# Designing a minibinder for GrpE

The target is the nucleotide exchange factor GrpE from Spirosoma.

Target sequence: MRPLVDIANQVHALEKKAEKDKQAGSGYNRPLQRIRQALLELGVSYHSPDGERYSETRTDVEASVAGESTDNLTITQVIKPIVTINGQIVQAGIVIVESV

Starting binder: QSMYERLRRKHPAISGMSEEEFLRFLARANGMMNYEKHYQAAKEIGDEDFKERFKERMGRRLLYENREEFEKYLQ

Predicted structure:
Amino acid sequence: MRPLVDIANQVHALEKKAEKDKQAGSGYNRPLQRIRQALLELGVSYHSPDGERYSETRTDVEASVAGESTDNLTITQVIKPIVTINGQIVQAGIVIVESV
Amino acid sequence: QSMYERLRRKHPAISGMSEEEFLRFLARANGMMNYEKHYQAAKEIGDEDFKERFKERMGRRLLYENREEFEKYLQ
Repeated sequence: MRPLVDIANQVHALEKKAEKDKQAGSGYNRPLQRIRQALLELGVSYHSPDGERYSETRTDVEASVAGESTDNLTITQVIKPIVTINGQIVQAGIVIVESV
Repeated sequence: QSMYERLRRKHPAISGMSEEEFLRFLARANGMMNYEKHYQAAKEIGDEDFKERFKERMGRRLLYENREEFEKYLQ
């Protein structure tokens, strides 16, 4: 269980780096897609909730709020993704949220 | 110019901070309660870009989006 979560965390981190370097012609896109697909075949999926609305009712993330306002909280940084194994969340995402 | 230099020009009192002190300053100035936990999570996964992303986003928040909050923190 834990090694699969560790792999998902690393693949997610690599995907975020590749996305940042998109205009530099990242050569890692296809290998990362293949690894993601292999994880899915093992029953492992992960989701980076960048840009999603945050509220205290969602239990799939652990948030740190930047700023004093709690109106219209949006996830602006994802440190760890939401990891699901066989349909069950085994890692809550670790995120930073801000009022936007 | 770096986010540290941009903030230091507006408030020289942050001059002389190490990188770790500056990251904590940015977290405190933005009212973040769980910075240490989130920083540890980034280190655990080896996310080498976290420091730069955090500095850029949190610094821009202080300089351009929440000036009133920034002034409260600086006295």

All structures and binding effects here are model predictions, so experiments could tell a different story.

## Binder helices 3 and 4

What does M3→F + I45→S do to the starting binder, our first template?

Prediction: Predicted affinity holds about steady, so the template stays. Position 3 makes no lasting target contact with either side chain. I45 rests against target N9 and K80, with a backbone hydrogen bond to Q10. The smaller serine still touches N9 and hydrogen-bonds to the backbone of target I79, perhaps offsetting the lost packing.

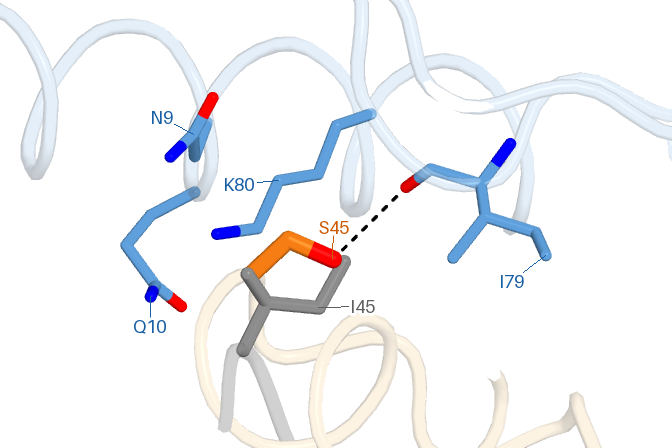
I45→S beside target N9, Q10, I79 and K80, with the old side chain gray, the new one orange and target residues blue. Throughout, dashed lines are the polar contacts of just the one model drawn; the text follows the consensus of the predictions, so the two can differ.

What happens with E44→K?

Prediction: Predicted affinity falls sharply. E44, on helix 3, forms a salt bridge with target K80, and with lysine there the binder cannot be placed reliably. The likely cause is an attraction turned into repulsion between positive charges.

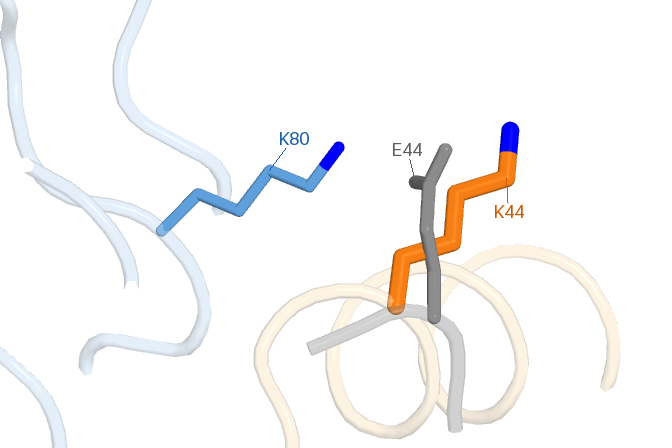
E44→K near target K80, overlaid on the template's pose.

How does F50→A, on helix 4, fare?

Prediction: Predicted affinity rises sharply, and this design becomes the template. F50 leans on target I79, whereas alanine has no stable partner. Elsewhere, binder N34 gains a backbone hydrogen bond to target S64 and binder D49 settles against target K17, though binder R61 loses its bond to target A66. Removing the bulky ring may let the surrounding interface seat better.

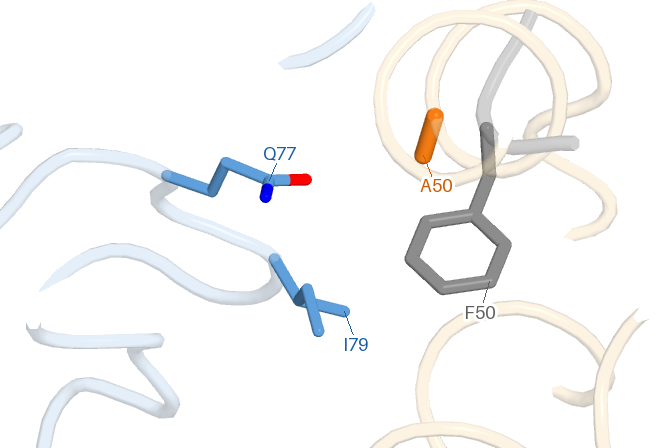
F50→A with target Q77 and I79.

With A50 in place, what about R53→E + Y64→P?

Prediction: There is a large fall in predicted affinity. In the template, R53 grazes target K16, Q77 and V78, while Y64 sits in a loop without a regular target contact. The double mutant has no dependable binding pose. Either the charge reversal or proline's constraint on the backbone could be responsible.

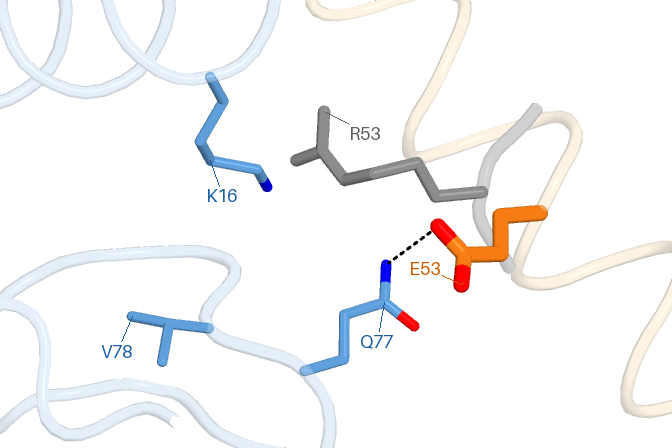
R53→E with target K16, Q77 and V78.

And R53→E alone?

Prediction: Predicted affinity is essentially unchanged, and the template keeps R53. Glutamate lies against target Q77, and binder D47 gains a salt bridge to target K16, while binder R57 and R61 give up contacts with target E98. This apparently even trade points to Y64→P, alone or in combination, as the previous design's problem.

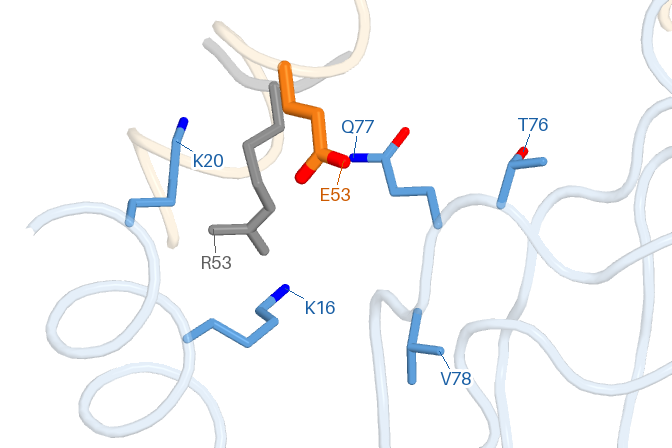
R53→E among target K16, K20, T76, Q77 and V78.

What does R53→V do at the same spot?

Prediction: Predicted affinity falls a long way. The binder shifts, and valine meets target I96. Binder M32 loses its hold on target A66 and I96, and binder N30 its backbone bond to target G67. Unlike the long, charged arginine and glutamate, a short hydrophobic side chain may favor a different seating at those contacts' expense.

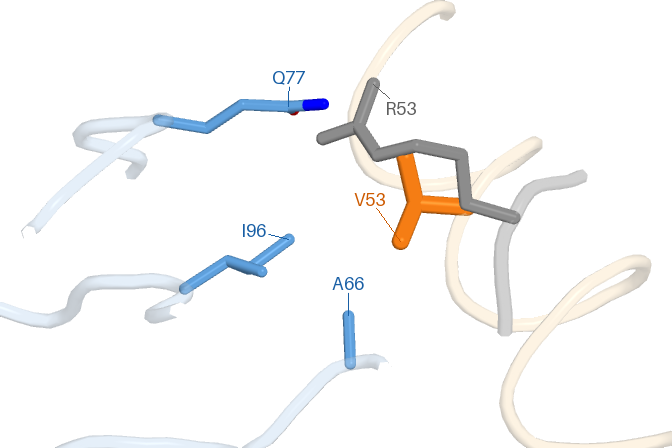
R53→V with target A66, Q77 and I96, the old binder overlaid on the new pose.

## Helix 3 and the wider interface

How does I45→H + D49→Y compare with the template?

Prediction: It brings a steep fall in predicted affinity. In the template, I45 fits against target N9 and K80, and D49 forms a salt bridge with target K17. With both replaced, the pose becomes uncertain. Tyrosine cannot supply that charge and histidine may fit poorly, but their effects cannot be separated.

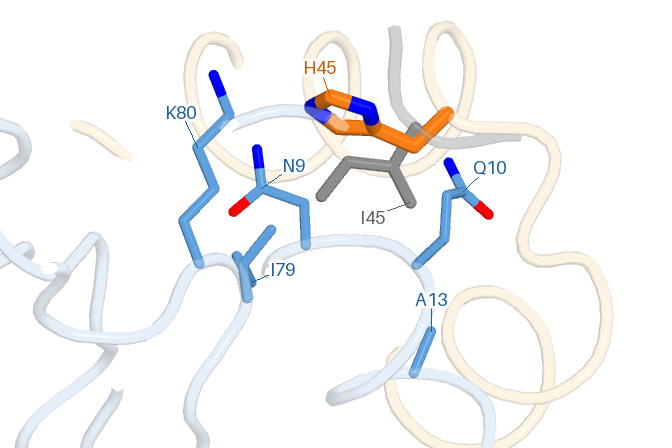
I45→H overlaid on the template's pose, near target N9, Q10, A13, I79 and K80.

What comes of K37→G + A41→I, both on helix 3?

Prediction: Predicted affinity falls heavily. K37 pairs with target E62, and A41 tucks against target K80 and I94; the variant finds no convincing placement. Glycine removes the charge and tends to loosen helices, while isoleucine may crowd a space suited to alanine. Either could contribute.

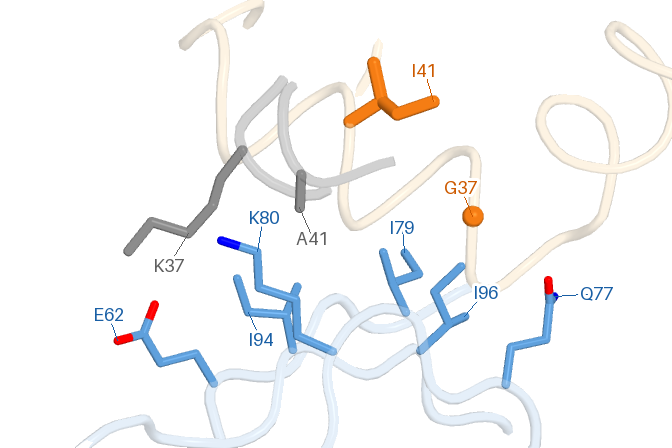
K37→G + A41→I overlaid on the template's pose, with target residues including E62, K80 and I94.

Where does N30→Y + D47→S lead?

Prediction: Predicted affinity falls far below the template's. N30, on helix 2, shares a backbone-to-backbone hydrogen bond with target G67, and loop residue D47 touches target A13. The new binding mode is unresolved. Tyrosine could in principle keep a backbone bond, so these contacts do not readily explain the loss.

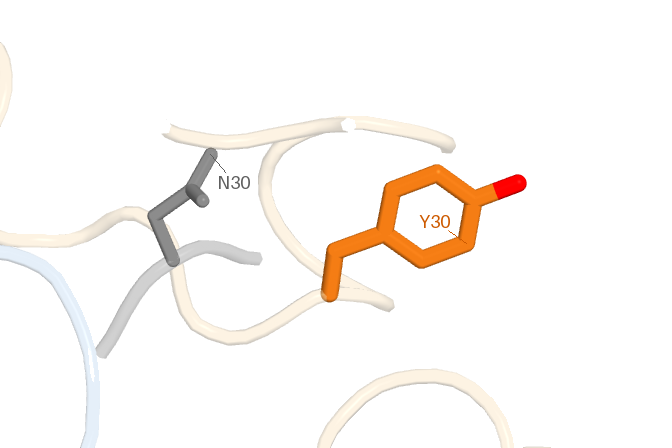
N30→Y overlaid on the template's pose, with no target residue close enough to draw.

What is the effect of E69→H, on helix 5?

Prediction: Predicted affinity falls sharply. Neither side chain holds a steady contact with the target, yet binder N30 loses its bond to target G67, and binder M32 leaves target A66 and I96. New contacts with target E62 and Q77 apparently do not compensate. How position 69 causes this is unclear.

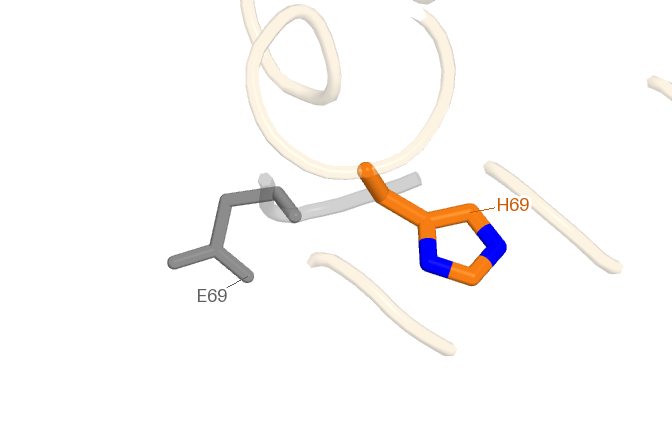
E69→H, the old binder overlaid on the new pose, with no target residue close enough to draw.

What about M32→Y + H38→Y?

Prediction: The fall in predicted affinity is large. M32 covers target A66 and I96, while H38 nestles among target S64, I79, I94 and V95, hydrogen-bonding to S64 and the backbones of E62 and V95. With the tyrosines, no trustworthy pose emerges. One or both rings may be too big for this surface.

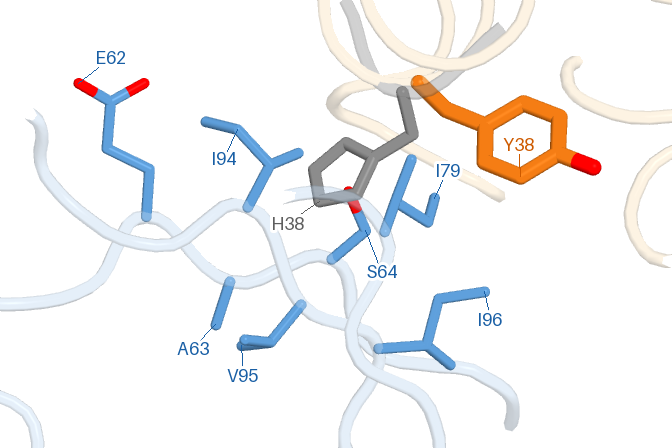
H38→Y with target E62, A63, S64, I79, I94, V95 and I96.

How does the binder respond to A41→T + I45→Y?

Prediction: Its predicted affinity falls steeply. A41 and I45 sit a helical turn apart, both touching target K80, and the variant cannot be docked with any certainty. Both replacements add bulk and a hydroxyl group, so crowding is plausible, though neither can be singled out.

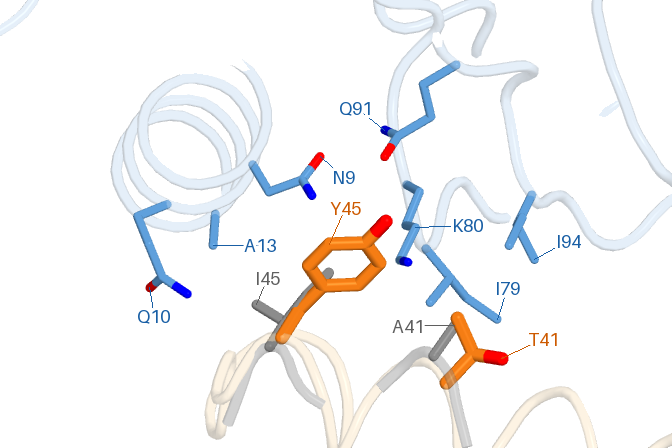
A41→T + I45→Y overlaid on the template's pose, with target residues including N9, Q10, K80 and I94.

And A29→K + I45→A?

Prediction: Again, predicted affinity falls a long way. A29, on helix 2, has no persistent target contact, while alanine at 45 shortens the side chain that reaches target N9 and K80. The resulting pose is unreliable. Since serine was tolerated at 45 in the first design, small size alone is a doubtful explanation, and the new lysine may matter.

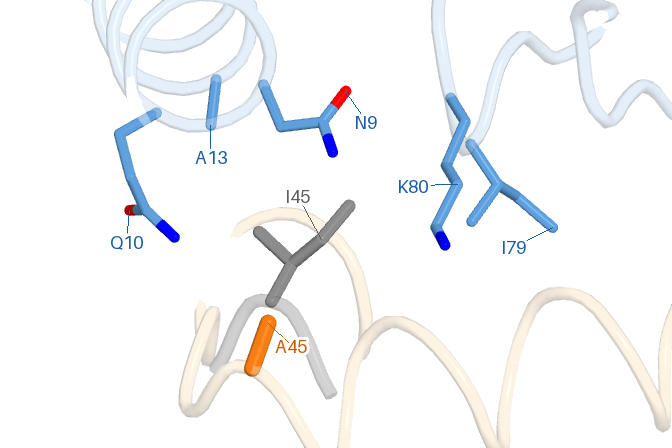
I45→A overlaid on the template's pose, near target N9, Q10, A13, I79 and K80.

## Around target S64 and I96

What does Y35→L do?

Prediction: Predicted affinity falls sharply. Y35, on helix 3, only brushes target S64, yet leucine leaves the binder without a well-defined pose. So light a contact hardly explains this; the aromatic ring may instead support the binder's own structure.

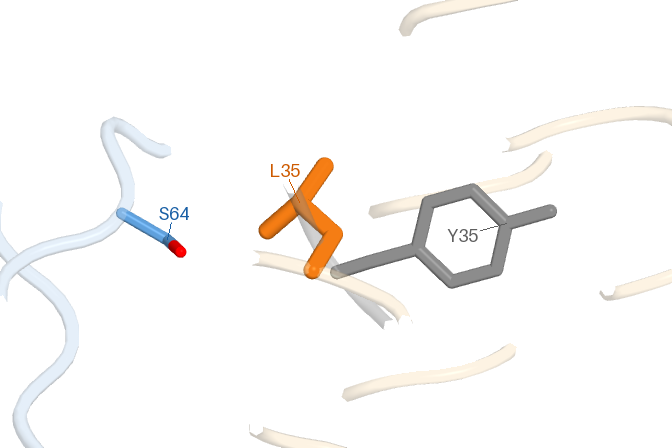
Y35→L beside target S64.

What about Y35→F?

Prediction: Predicted affinity rises, and F35 joins A50 in the template. Phenylalanine skims target S64 just as tyrosine does. Binder R57 gains contact with target T76, while binder N34 loses its backbone bond to S64. Together with the leucine result, this suggests that the position favors an aromatic ring and does better without the hydroxyl.

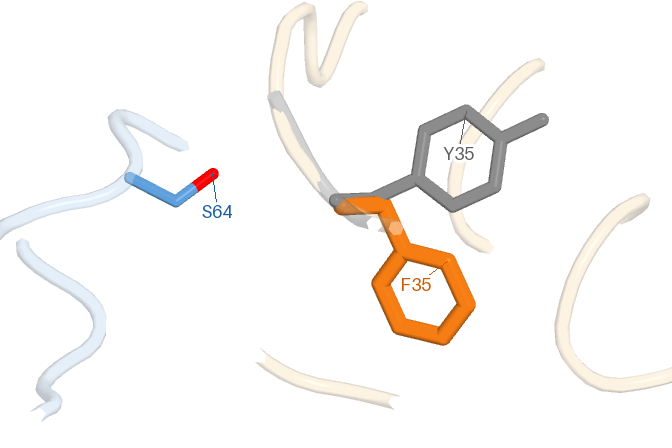
Y35→F beside target S64.

How does M32→H fare on this template?

Prediction: It produces a large fall in predicted affinity. M32 reaches from a loop onto target A66 and I96, and with histidine the binder's placement is in doubt. Flexible, nonpolar methionine probably suits this hydrophobic patch better than a rigid, polar ring.

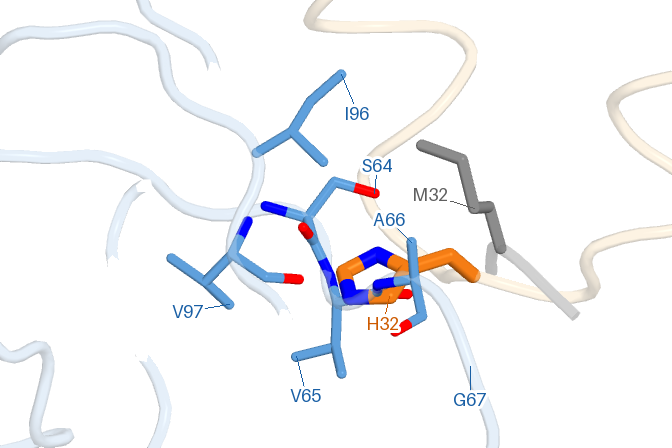
M32→H overlaid on the template's pose, with target residues including S64, A66, G67 and I96.

What happens with H38→I + R53→E?

Prediction: Predicted affinity rises, and both mutations enter the template. Isoleucine gives up histidine's hydrogen bond to the backbone of target V95 and sits against target S64, I79 and I96, a largely hydrophobic surface. E53 and the backbone of binder A50 engage target Q77, while binder R57 loses its salt bridge to target E98. R53→E alone was neutral on an earlier template, which hints that I38 helps, but H38→I is never tested alone.

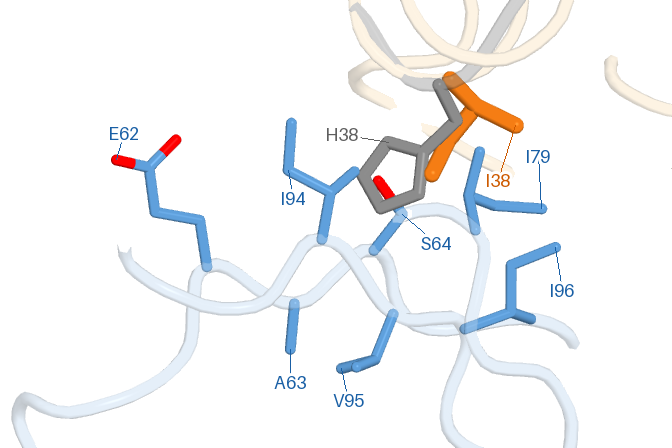
H38→I with target E62, A63, S64, I79, I94, V95 and I96.

## The whole interface

The best design overall is Y35→F + H38→I + F50→A + R53→E, with a confidently modelled interface and predicted affinity far above the starting binder's.

Final binder: QSMYERLRRKHPAISGMSEEEFLRFLARANGMMNFEKIYQAAKEIGDEDAKEEFKERMGRRLLYENREEFEKYLQ

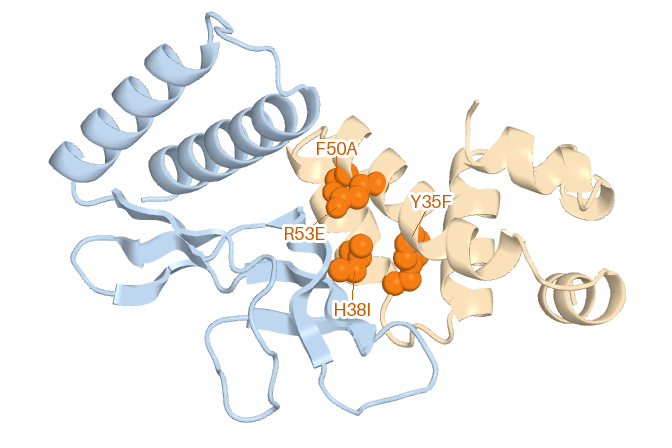
The final complex, with the target pale blue, the binder pale orange and side chains that differ from the start as orange spheres.

Against this target, the predictions favor nonpolar side chains over the strands and adjoining loop. Binder M32, F54 and M58 cover target A66 and I96, binder I38 meets target I79 and I96, and binder A41 fits against target K80 and I94. They also favor a small residue at binder position 50 and phenylalanine at 35, although neither side chain makes much contact itself.

Around that core, the favored design matches charges: binder K37 with target E62, E44 with target K80, D47 with target K16, and D49 with target K17. Backbone hydrogen bonds link binder N30 to target G67 and binder A50 to target Q77. Binder position 45 appears to accept isoleucine or serine, and 53 arginine or glutamate.

The predictions argue against lysine at binder position 44, histidine at 32 or 69, leucine at 35 and valine at 53. Larger residues at 38, 41 and 45, glycine at 37 and proline at 64 also look risky, though that evidence comes only from paired mutations.